The target was a DUF1971 domain-containing protein from Alphaproteobacteria.

Target sequence: MLNTFPNNLVRYSETSVFNEDTVPEGLQRNHKTKPGVWAKAVVTRGSIDYILEDTPEDVLRVDAGNFALIEPEVPHHVRVTGEVTFQLEFYRAQNT

Starting antibody Fv, numbered sequentially along each chain: VH: QVQLVQSGAEVKKPGASVKVSCKASGYNFAKYTLHWVRQAPGQRLEWMGDIEVDIFAVGYNQKFKGRVTITRDTSASTAYMELSSLRSEDTAVYYCARDDDDYIDSWGQGTLVTVSS VL: DIVMTQSPLSLPVTPGEPASISCRSRQSLYAYNGNNVLAWYLQKPGQSPQLLIYKASEKASGVPDRFSGSGSGTDFTLKISRVEAEDVGVYYCFQDFYFPATFGGGTKLEIK

In silico complex, binder last:
Amino acid sequence: MLNTFPNNLVRYSETSVFNEDTVPEGLQRNHKTKPGVWAKAVVTRGSIDYILEDTPEDVLRVDAGNFALIEPEVPHHVRVTGEVTFQLEFYRAQNT
Amino acid sequence: QVQLVQSGAEVKKPGASVKVSCKASGYNFAKYTLHWVRQAPGQRLEWMGDIEVDIFAVGYNQKFKGRVTITRDTSASTAYMELSSLRSEDTAVYYCARDDDDYIDSWGQGTLVTVSS
Amino acid sequence: DIVMTQSPLSLPVTPGEPASISCRSRQSLYAYNGNNVLAWYLQKPGQSPQLLIYKASEKASGVPDRFSGSGSGTDFTLKISRVEAEDVGVYYCFQDFYFPATFGGGTKLEIK
Repeated sequence: MLNTFPNNLVRYSETSVFNEDTVPEGLQRNHKTKPGVWAKAVVTRGSIDYILEDTPEDVLRVDAGNFALIEPEVPHHVRVTGEVTFQLEFYRAQNT
Repeated sequence: QVQLVQSGAEVKKPGASVKVSCKASGYNFAKYTLHWVRQAPGQRLEWMGDIEVDIFAVGYNQKFKGRVTITRDTSASTAYMELSSLRSEDTAVYYCARDDDDYIDSWGQGTLVTVSS
Repeated sequence: DIVMTQSPLSLPVTPGEPASISCRSRQSLYAYNGNNVLAWYLQKPGQSPQLLIYKASEKASGVPDRFSGSGSGTDFTLKISRVEAEDVGVYYCFQDFYFPATFGGGTKLEIK
């Protein structure tokens, strides 16, 4: 596992809660976060597939009660195939 | 050509609100983050917040907690910044600016907001 | 907030002479991808800021070769090899690696 996960991350932003009808197109195709920005795709109902663009065959299925960790600058997308409820939470390092 | 064209100057009284618009052209508006930055007379640039347009993810500088609201209308390629409960200290030029891969590469022309009694 | 300290605050320069502007970040701006998340902007009198340098050392498109950026971690430098009259304005360093994003206090470059 990565040693790039800083121990001073703070949640600074979040999206609205998405369902299968409201998932933005930008999340469903080649998306990445800025340098220094981590995210969690937090699922509360149903599931999502989290797919890295560099290894599209390695699909991570994220079920309710779990999250996908989104590392800075890593190209990815989310795939939704059924009913779902999820939200993105955004984190950055804070002053130490 | 990337362009960010902002709404015109405003004169407001203390306690009022102001909403500044920023119309984007020359690029795919939805794919980029926009920043809002202000500059009081003789002062440094001050970051207010940003918006990742397509997913409507907004980060606010806690200094402006509860007074700033950043929104967008993707179909109009336009972002908005609303600042409420204005004080004289809020007199500044307000800029929108496009972020390309963690640096700002294009700035709007600025909108002067004057708050006076 | 991450304090970005610039020096000098004011920099009078004779045309044709070099100039050097320092920016110090309280915390390292060295990202996990190997880049320093630090940009330099010039705000000419009466204008919006314009990008000069990104990733600490990369010149933005259209920026003259006399401008260069260097440094890593917490200490960064913008250099102008030979100052011209058009270089007058306020120079800002900027970070968007830590929340909230912050600018340096600015360095006003003036022709002497």

All structures and binding effects described here came from computer predictions, not laboratory tests.

The first mutant paired heavy-chain Asp54Lys with Asp102Glu and was predicted to stick about as tightly as the starting design. Asp54 had grazed the target's Pro24 and Gly26, while Asp102 had rested against its Pro35. Neither replacement could be placed reliably, leaving the tie unexplained. The starting design remained the template, the best so far and the basis for the next mutant.

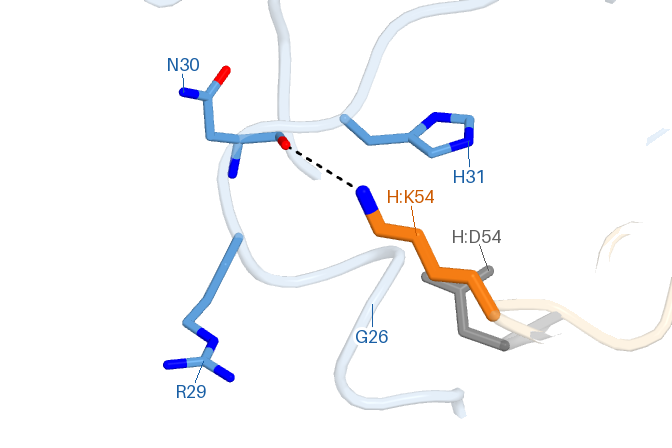
Heavy-chain Asp54Lys, with the old side chain in gray, the new one in orange and the target's Gly26, Arg29, Asn30 and His31 in blue. In every panel, a dashed line is a polar contact in that particular model; the discussion ignores those that don't recur across predictions.

Once heavy-chain Ala57Phe was made, the modelled grip was looser than the template's. Ala57, in CDR-H2, had sat against the target's Phe90. The mutant's pose was uncertain, but a bulky ring may have needed more room than this spot offered.

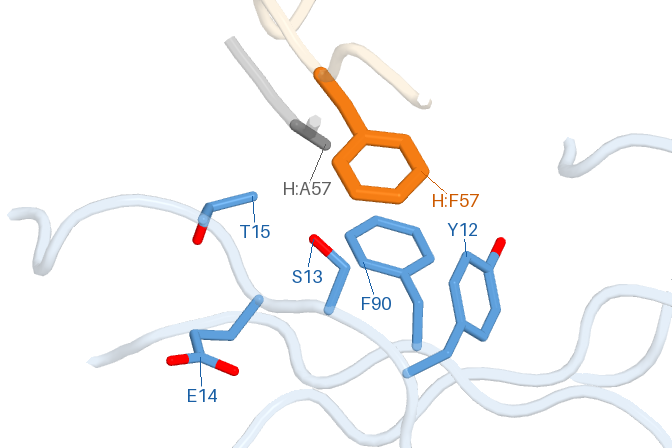
Heavy-chain Ala57Phe with target Ser13, Thr15 and Phe90.

With heavy-chain Val58Tyr next door, binding was expected to be poorer. Val58 had hydrogen-bonded to the target's Ser13 through its backbone. Tyrosine could in principle do the same, and without a dependable structure the cause stayed unclear.

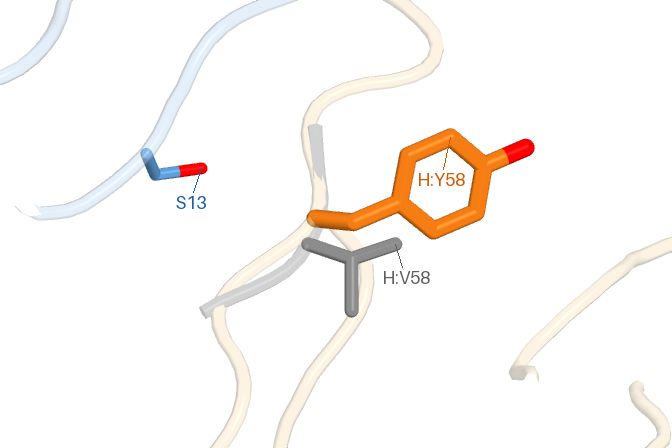
Heavy-chain Val58Tyr with target Ser13.

Light-chain Tyr98Leu and Phe99Leu, both in CDR-L3, together made the binder stick more tightly in the prediction. Leu98 only brushed the target's Ala93 and Asn95, where tyrosine had pressed against Ala93. Leu99 kept phenylalanine's contacts with target Tyr12 and Arg92 and its backbone-to-backbone hydrogen bond with Ala93, and added another with Asn95. Heavy-chain Asp50 also gained a salt bridge to Arg92. Smaller side chains may have let the loop settle better, though neither mutation could be credited alone. This mutant became the template.

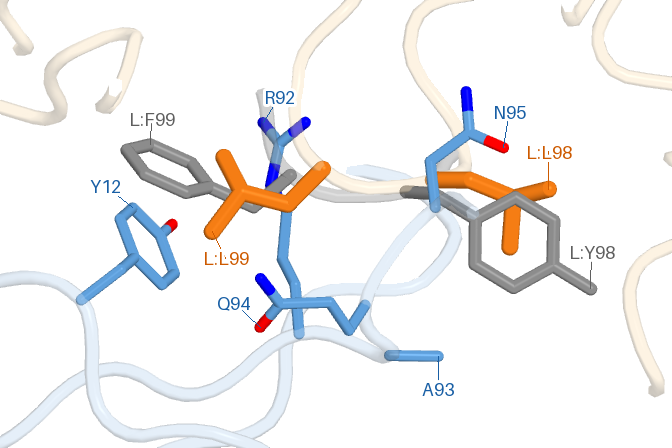
Light-chain Tyr98Leu and Phe99Leu with target Tyr12, Arg92, Ala93 and Asn95.

After heavy-chain Lys31Arg and Gly59Arg, the binder was predicted to hold on more loosely. Lys31 had made no lasting target contact, and Gly59 had lain just within reach of the target's Tyr12 and Ser13. No trustworthy pose emerged, but an arginine in place of tiny glycine could have crowded the interface.

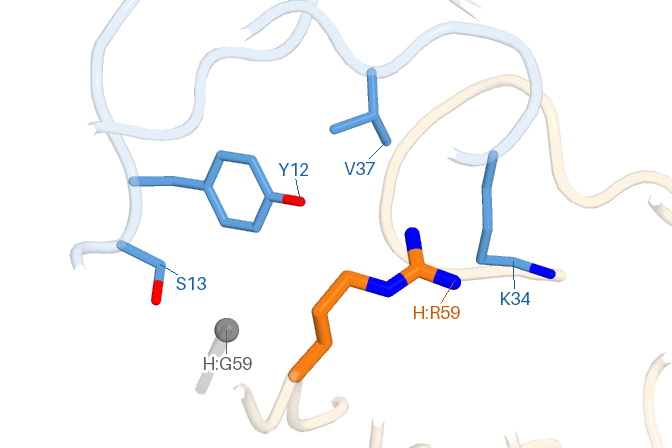
Heavy-chain Gly59Arg with target Tyr12, Ser13, Lys34 and Val37.

For light-chain Leu98Pro, computed binding was far poorer. Leu98 had touched the target's Ala93 and Asn95 only lightly, and the proline's position was unresolved. Proline restricts the backbone and lacks an amide hydrogen, so it may have disturbed the neighboring hydrogen bonds of light-chain Leu99.

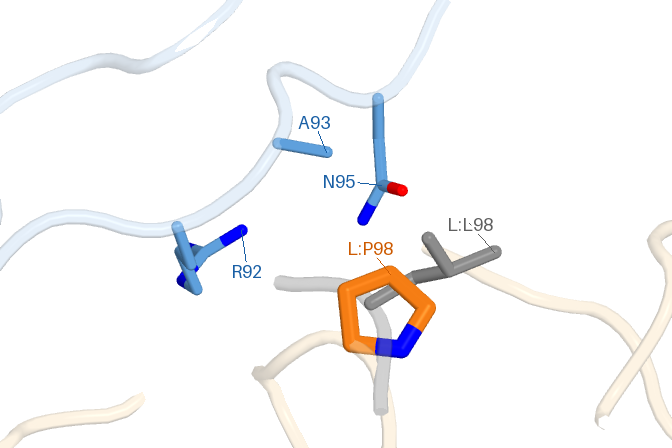
Light-chain Leu98Pro with target Arg92, Ala93 and Asn95.

Put simply, heavy-chain Ile55Lys made the modelled binder stick much less tightly. Ile55 had nestled among the target's Thr15, Pro24, Leu27 and Phe90. The mutant could not be positioned with confidence, but burying a charge in that largely hydrophobic patch would probably be costly.

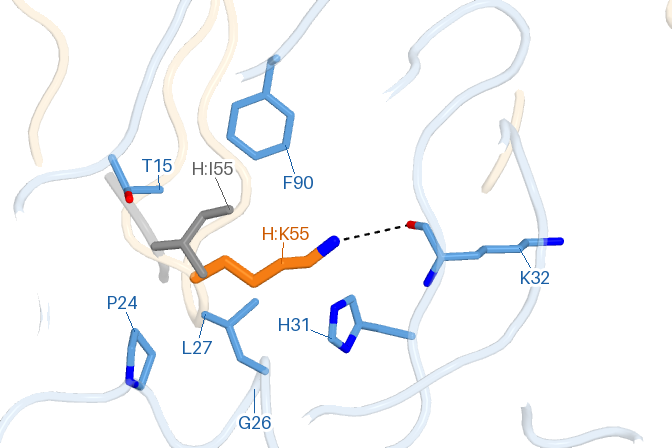
Heavy-chain Ile55Lys with target Thr15, Pro24, Leu27 and Phe90.

Once heavy-chain Ala57Glu and light-chain Pro100Ser were introduced, the predicted grip loosened. Ala57 had leaned on the target's Phe90, and Pro100 had skimmed its Asn95. A charge beside the aromatic ring or a floppier CDR-L3 could have been responsible, but the new contacts were too uncertain to say.

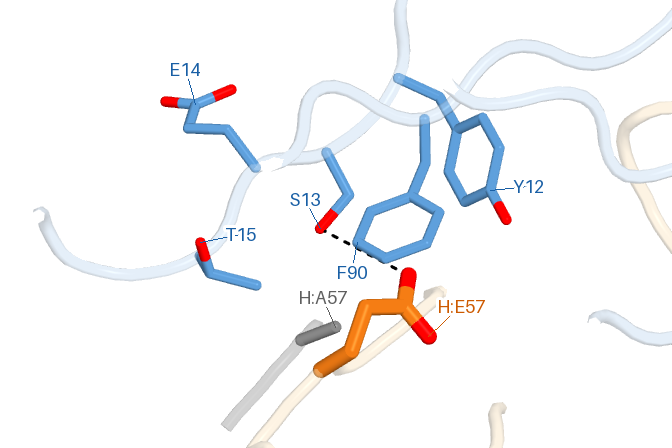
Heavy-chain Ala57Glu with target Ser13, Thr15 and Phe90.

With light-chain Asp96Glu and Leu98Glu, binding was expected to be far poorer. Asp96 had formed salt bridges with the target's Lys34 and Arg92, plus a backbone hydrogen bond to Arg92, while Leu98 had brushed Ala93 and Asn95. The mutant had no reliable pose. A longer acid might have misaligned the bridges, or position 98 might have tolerated charge badly.

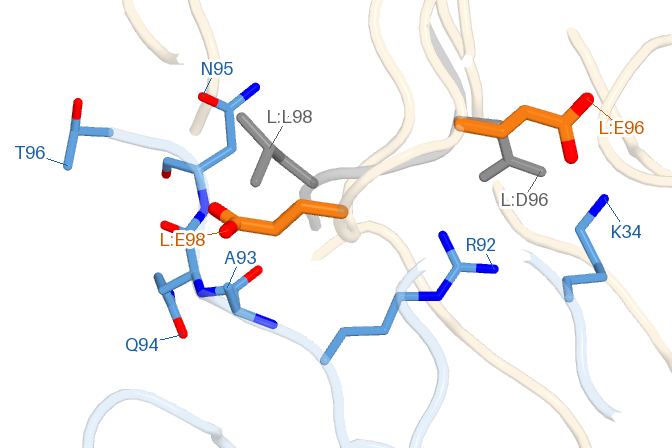
Light-chain Asp96Glu and Leu98Glu, laid onto the template's pose, with target Lys34, Arg92, Ala93 and Asn95.

Heavy-chain Ala57Val made the binder stick much more tightly, according to the prediction. Valine kept alanine's contact with the target's Phe90 and also reached its Thr15. Elsewhere, light-chain Gln27 gained a hydrogen bond to the backbone of target Thr96. Valine seemed to fill spare room without phenylalanine's bulk or glutamate's charge, and it joined the template.

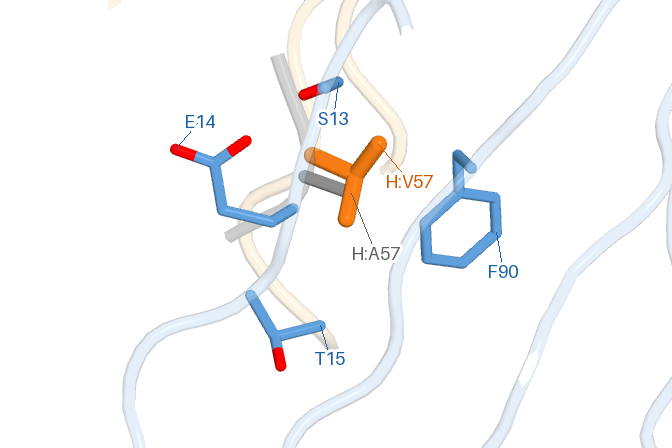
Heavy-chain Ala57Val with target Thr15 and Phe90.

Once heavy-chain Asp54Glu was added, the computed grip was tighter than the template's. Aspartate had by now formed a hydrogen bond to the backbone of target Gly26. Glutamate kept it, while coming close to the like-charged target Glu25. Its extra length may have eased the bond's geometry, although the contacts alone did not explain the gain. The mutation was carried forward.

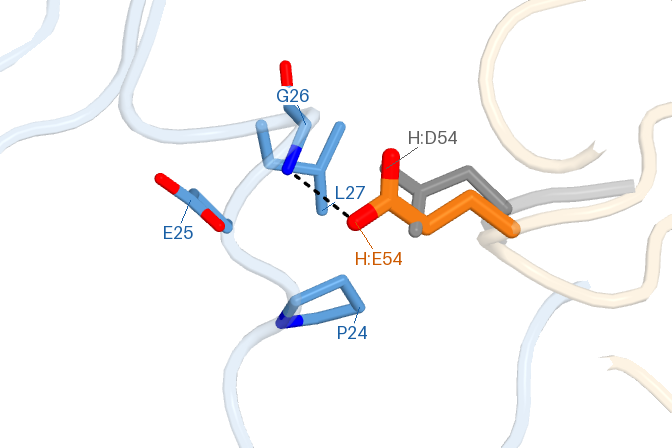
Heavy-chain Asp54Glu with target Pro24, Glu25, Gly26 and Leu27.

When light-chain Asn33Asp was combined with Leu98Lys, predicted binding was far poorer. Asn33, in CDR-L1, had hydrogen-bonded to the target's Glu73, and Leu98 had by this stage settled against target Ala93 and Asn95. The new arrangement was uncertain. Aspartate could have repelled Glu73, and lysine could have spoiled the leucine's packing.

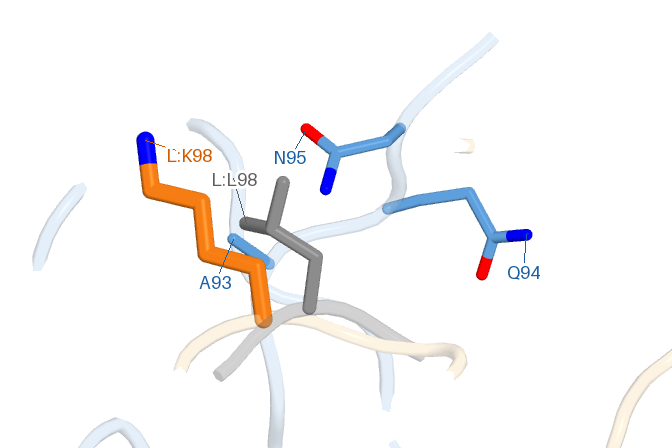
Light-chain Leu98Lys with target Ala93, Gln94 and Asn95.

Heavy-chain Glu54Asn left the binder sticking less tightly in the model. The shorter, neutral asparagine lost the hydrogen bond to target Gly26 and made only glancing contact with Pro24, Gly26, Leu27 and His31. That bond apparently mattered more than relief from the repulsion with Glu25.

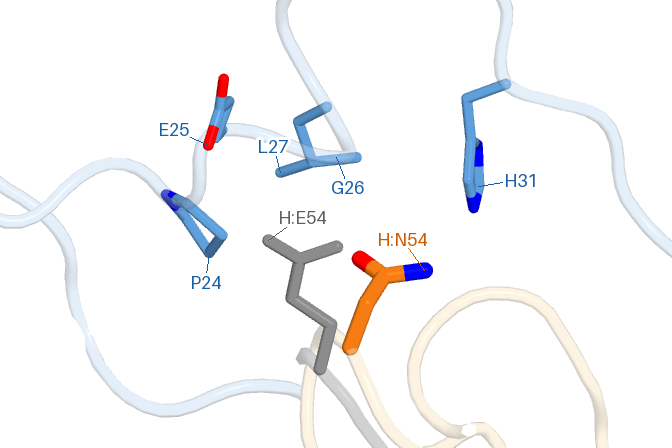
Heavy-chain Glu54Asn with target Pro24, Glu25, Gly26, Leu27 and His31.

After light-chain Ala31Ser and Leu98Phe, the binder was expected to grip more loosely. Ser31 grazed the target's Glu73, as alanine had, along with Pro35. Phe98 kept leucine's contact with target Ala93 but not Asn95. Light-chain Val3 also lost touch with Asn95, and light-chain Gln27 lost its hydrogen bonds to target Thr96. The ring may have displaced the target's tail, though the serine's share was unknown.

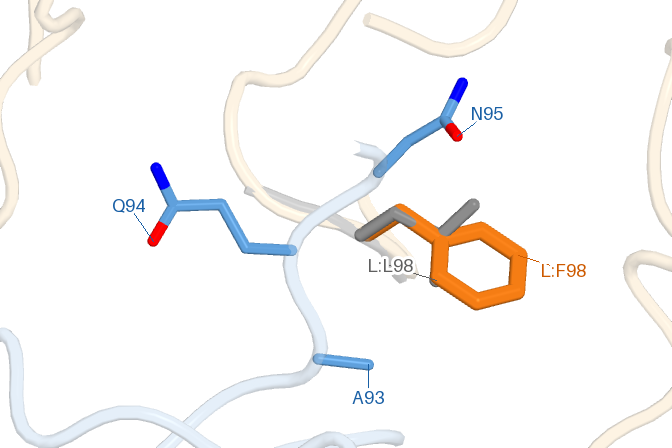
Light-chain Leu98Phe with target Ala93, Gln94 and Asn95.

With light-chain Tyr32Met and Phe97Leu, computed binding was better. Methionine lay against the target's Trp38, as tyrosine had. Leu97 only skimmed target Pro35, Gly36 and Ala93, whereas phenylalanine had packed against the first two, and light-chain Asp96 lost its backbone hydrogen bond to target Arg92. These contacts did not account for the improvement. Both mutations entered the template.

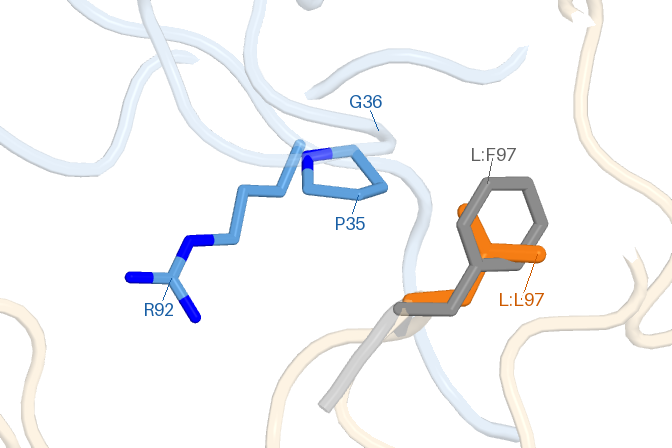
Light-chain Phe97Leu with target Pro35, Gly36 and Arg92.

Heavy-chain Val53Ile was predicted to leave the binder sticking much as before. Neither side chain made steady contact with the target, which probably explained the tie, although light-chain Gln27 picked up a contact with target Asn95. The template kept its valine.

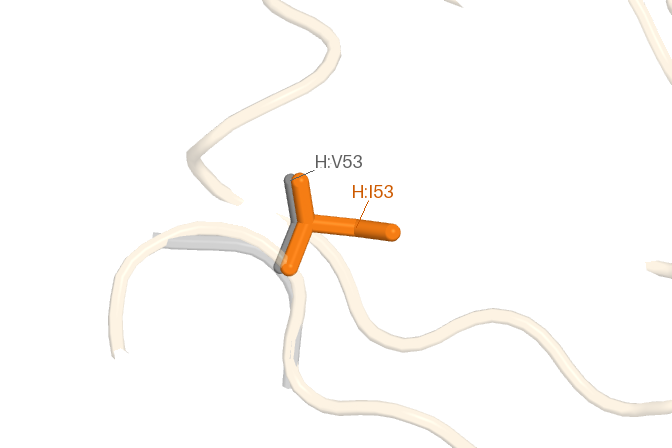
Heavy-chain Val53Ile, with no target residue close enough to be drawn.

The best design overall carried heavy-chain Asp54Glu and Ala57Val with light-chain Tyr32Met, Phe97Leu, Tyr98Leu and Phe99Leu. It was predicted to bind far better than the starting design, through a confidently modelled interface.

Final sequence: VH: QVQLVQSGAEVKKPGASVKVSCKASGYNFAKYTLHWVRQAPGQRLEWMGDIEVEIFVVGYNQKFKGRVTITRDTSASTAYMELSSLRSEDTAVYYCARDDDDYIDSWGQGTLVTVSS VL: DIVMTQSPLSLPVTPGEPASISCRSRQSLYAMNGNNVLAWYLQKPGQSPQLLIYKASEKASGVPDRFSGSGSGTDFTLKISRVEAEDVGVYYCFQDLLLPATFGGGTKLEIK

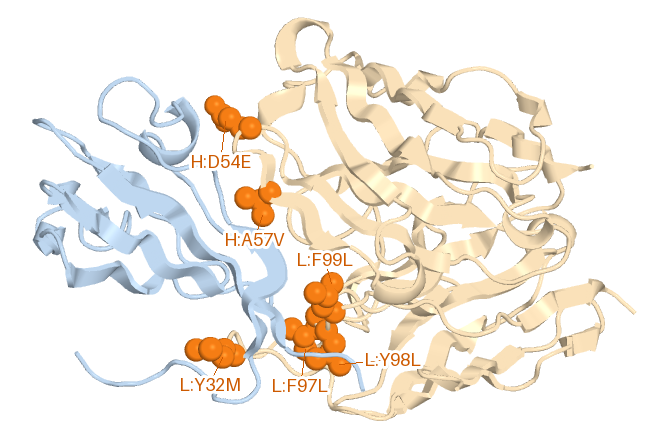
The final complex, with the target in pale blue, the binder in pale orange and side chains that differ from the start as orange spheres.

Against this target, the predictions favored well-fitted aliphatic side chains in CDR-H2: heavy-chain Ile55 among the target's Thr15, Pro24, Leu27 and Phe90, and heavy-chain Val57 against Thr15 and Phe90. Beside them, glutamate did best at heavy-chain position 54, hydrogen-bonding to the backbone of target Gly26.

In the light chain, they favored leucines at 98 and 99 along the target's Arg92 to Asn95 stretch, with Leu99 supplying backbone hydrogen bonds. Met32 and Leu97 were also preferred to the original aromatics, again as a pair. The final model used acids at heavy-chain 50 and 99 and light-chain 96 to meet the target's Lys34 and Arg92, and light-chain Asn33 to hydrogen-bond with its Glu73, although none of these was tested alone.

The clearest things to avoid were lysine at heavy-chain 55 and proline at light-chain 98, followed by aromatic rings at heavy-chain 57 or 58 and asparagine at heavy-chain 54. Charges at heavy-chain 57 or 59 and light-chain 33 or 98 were also disfavored, but only in double mutants, so those warnings were less certain.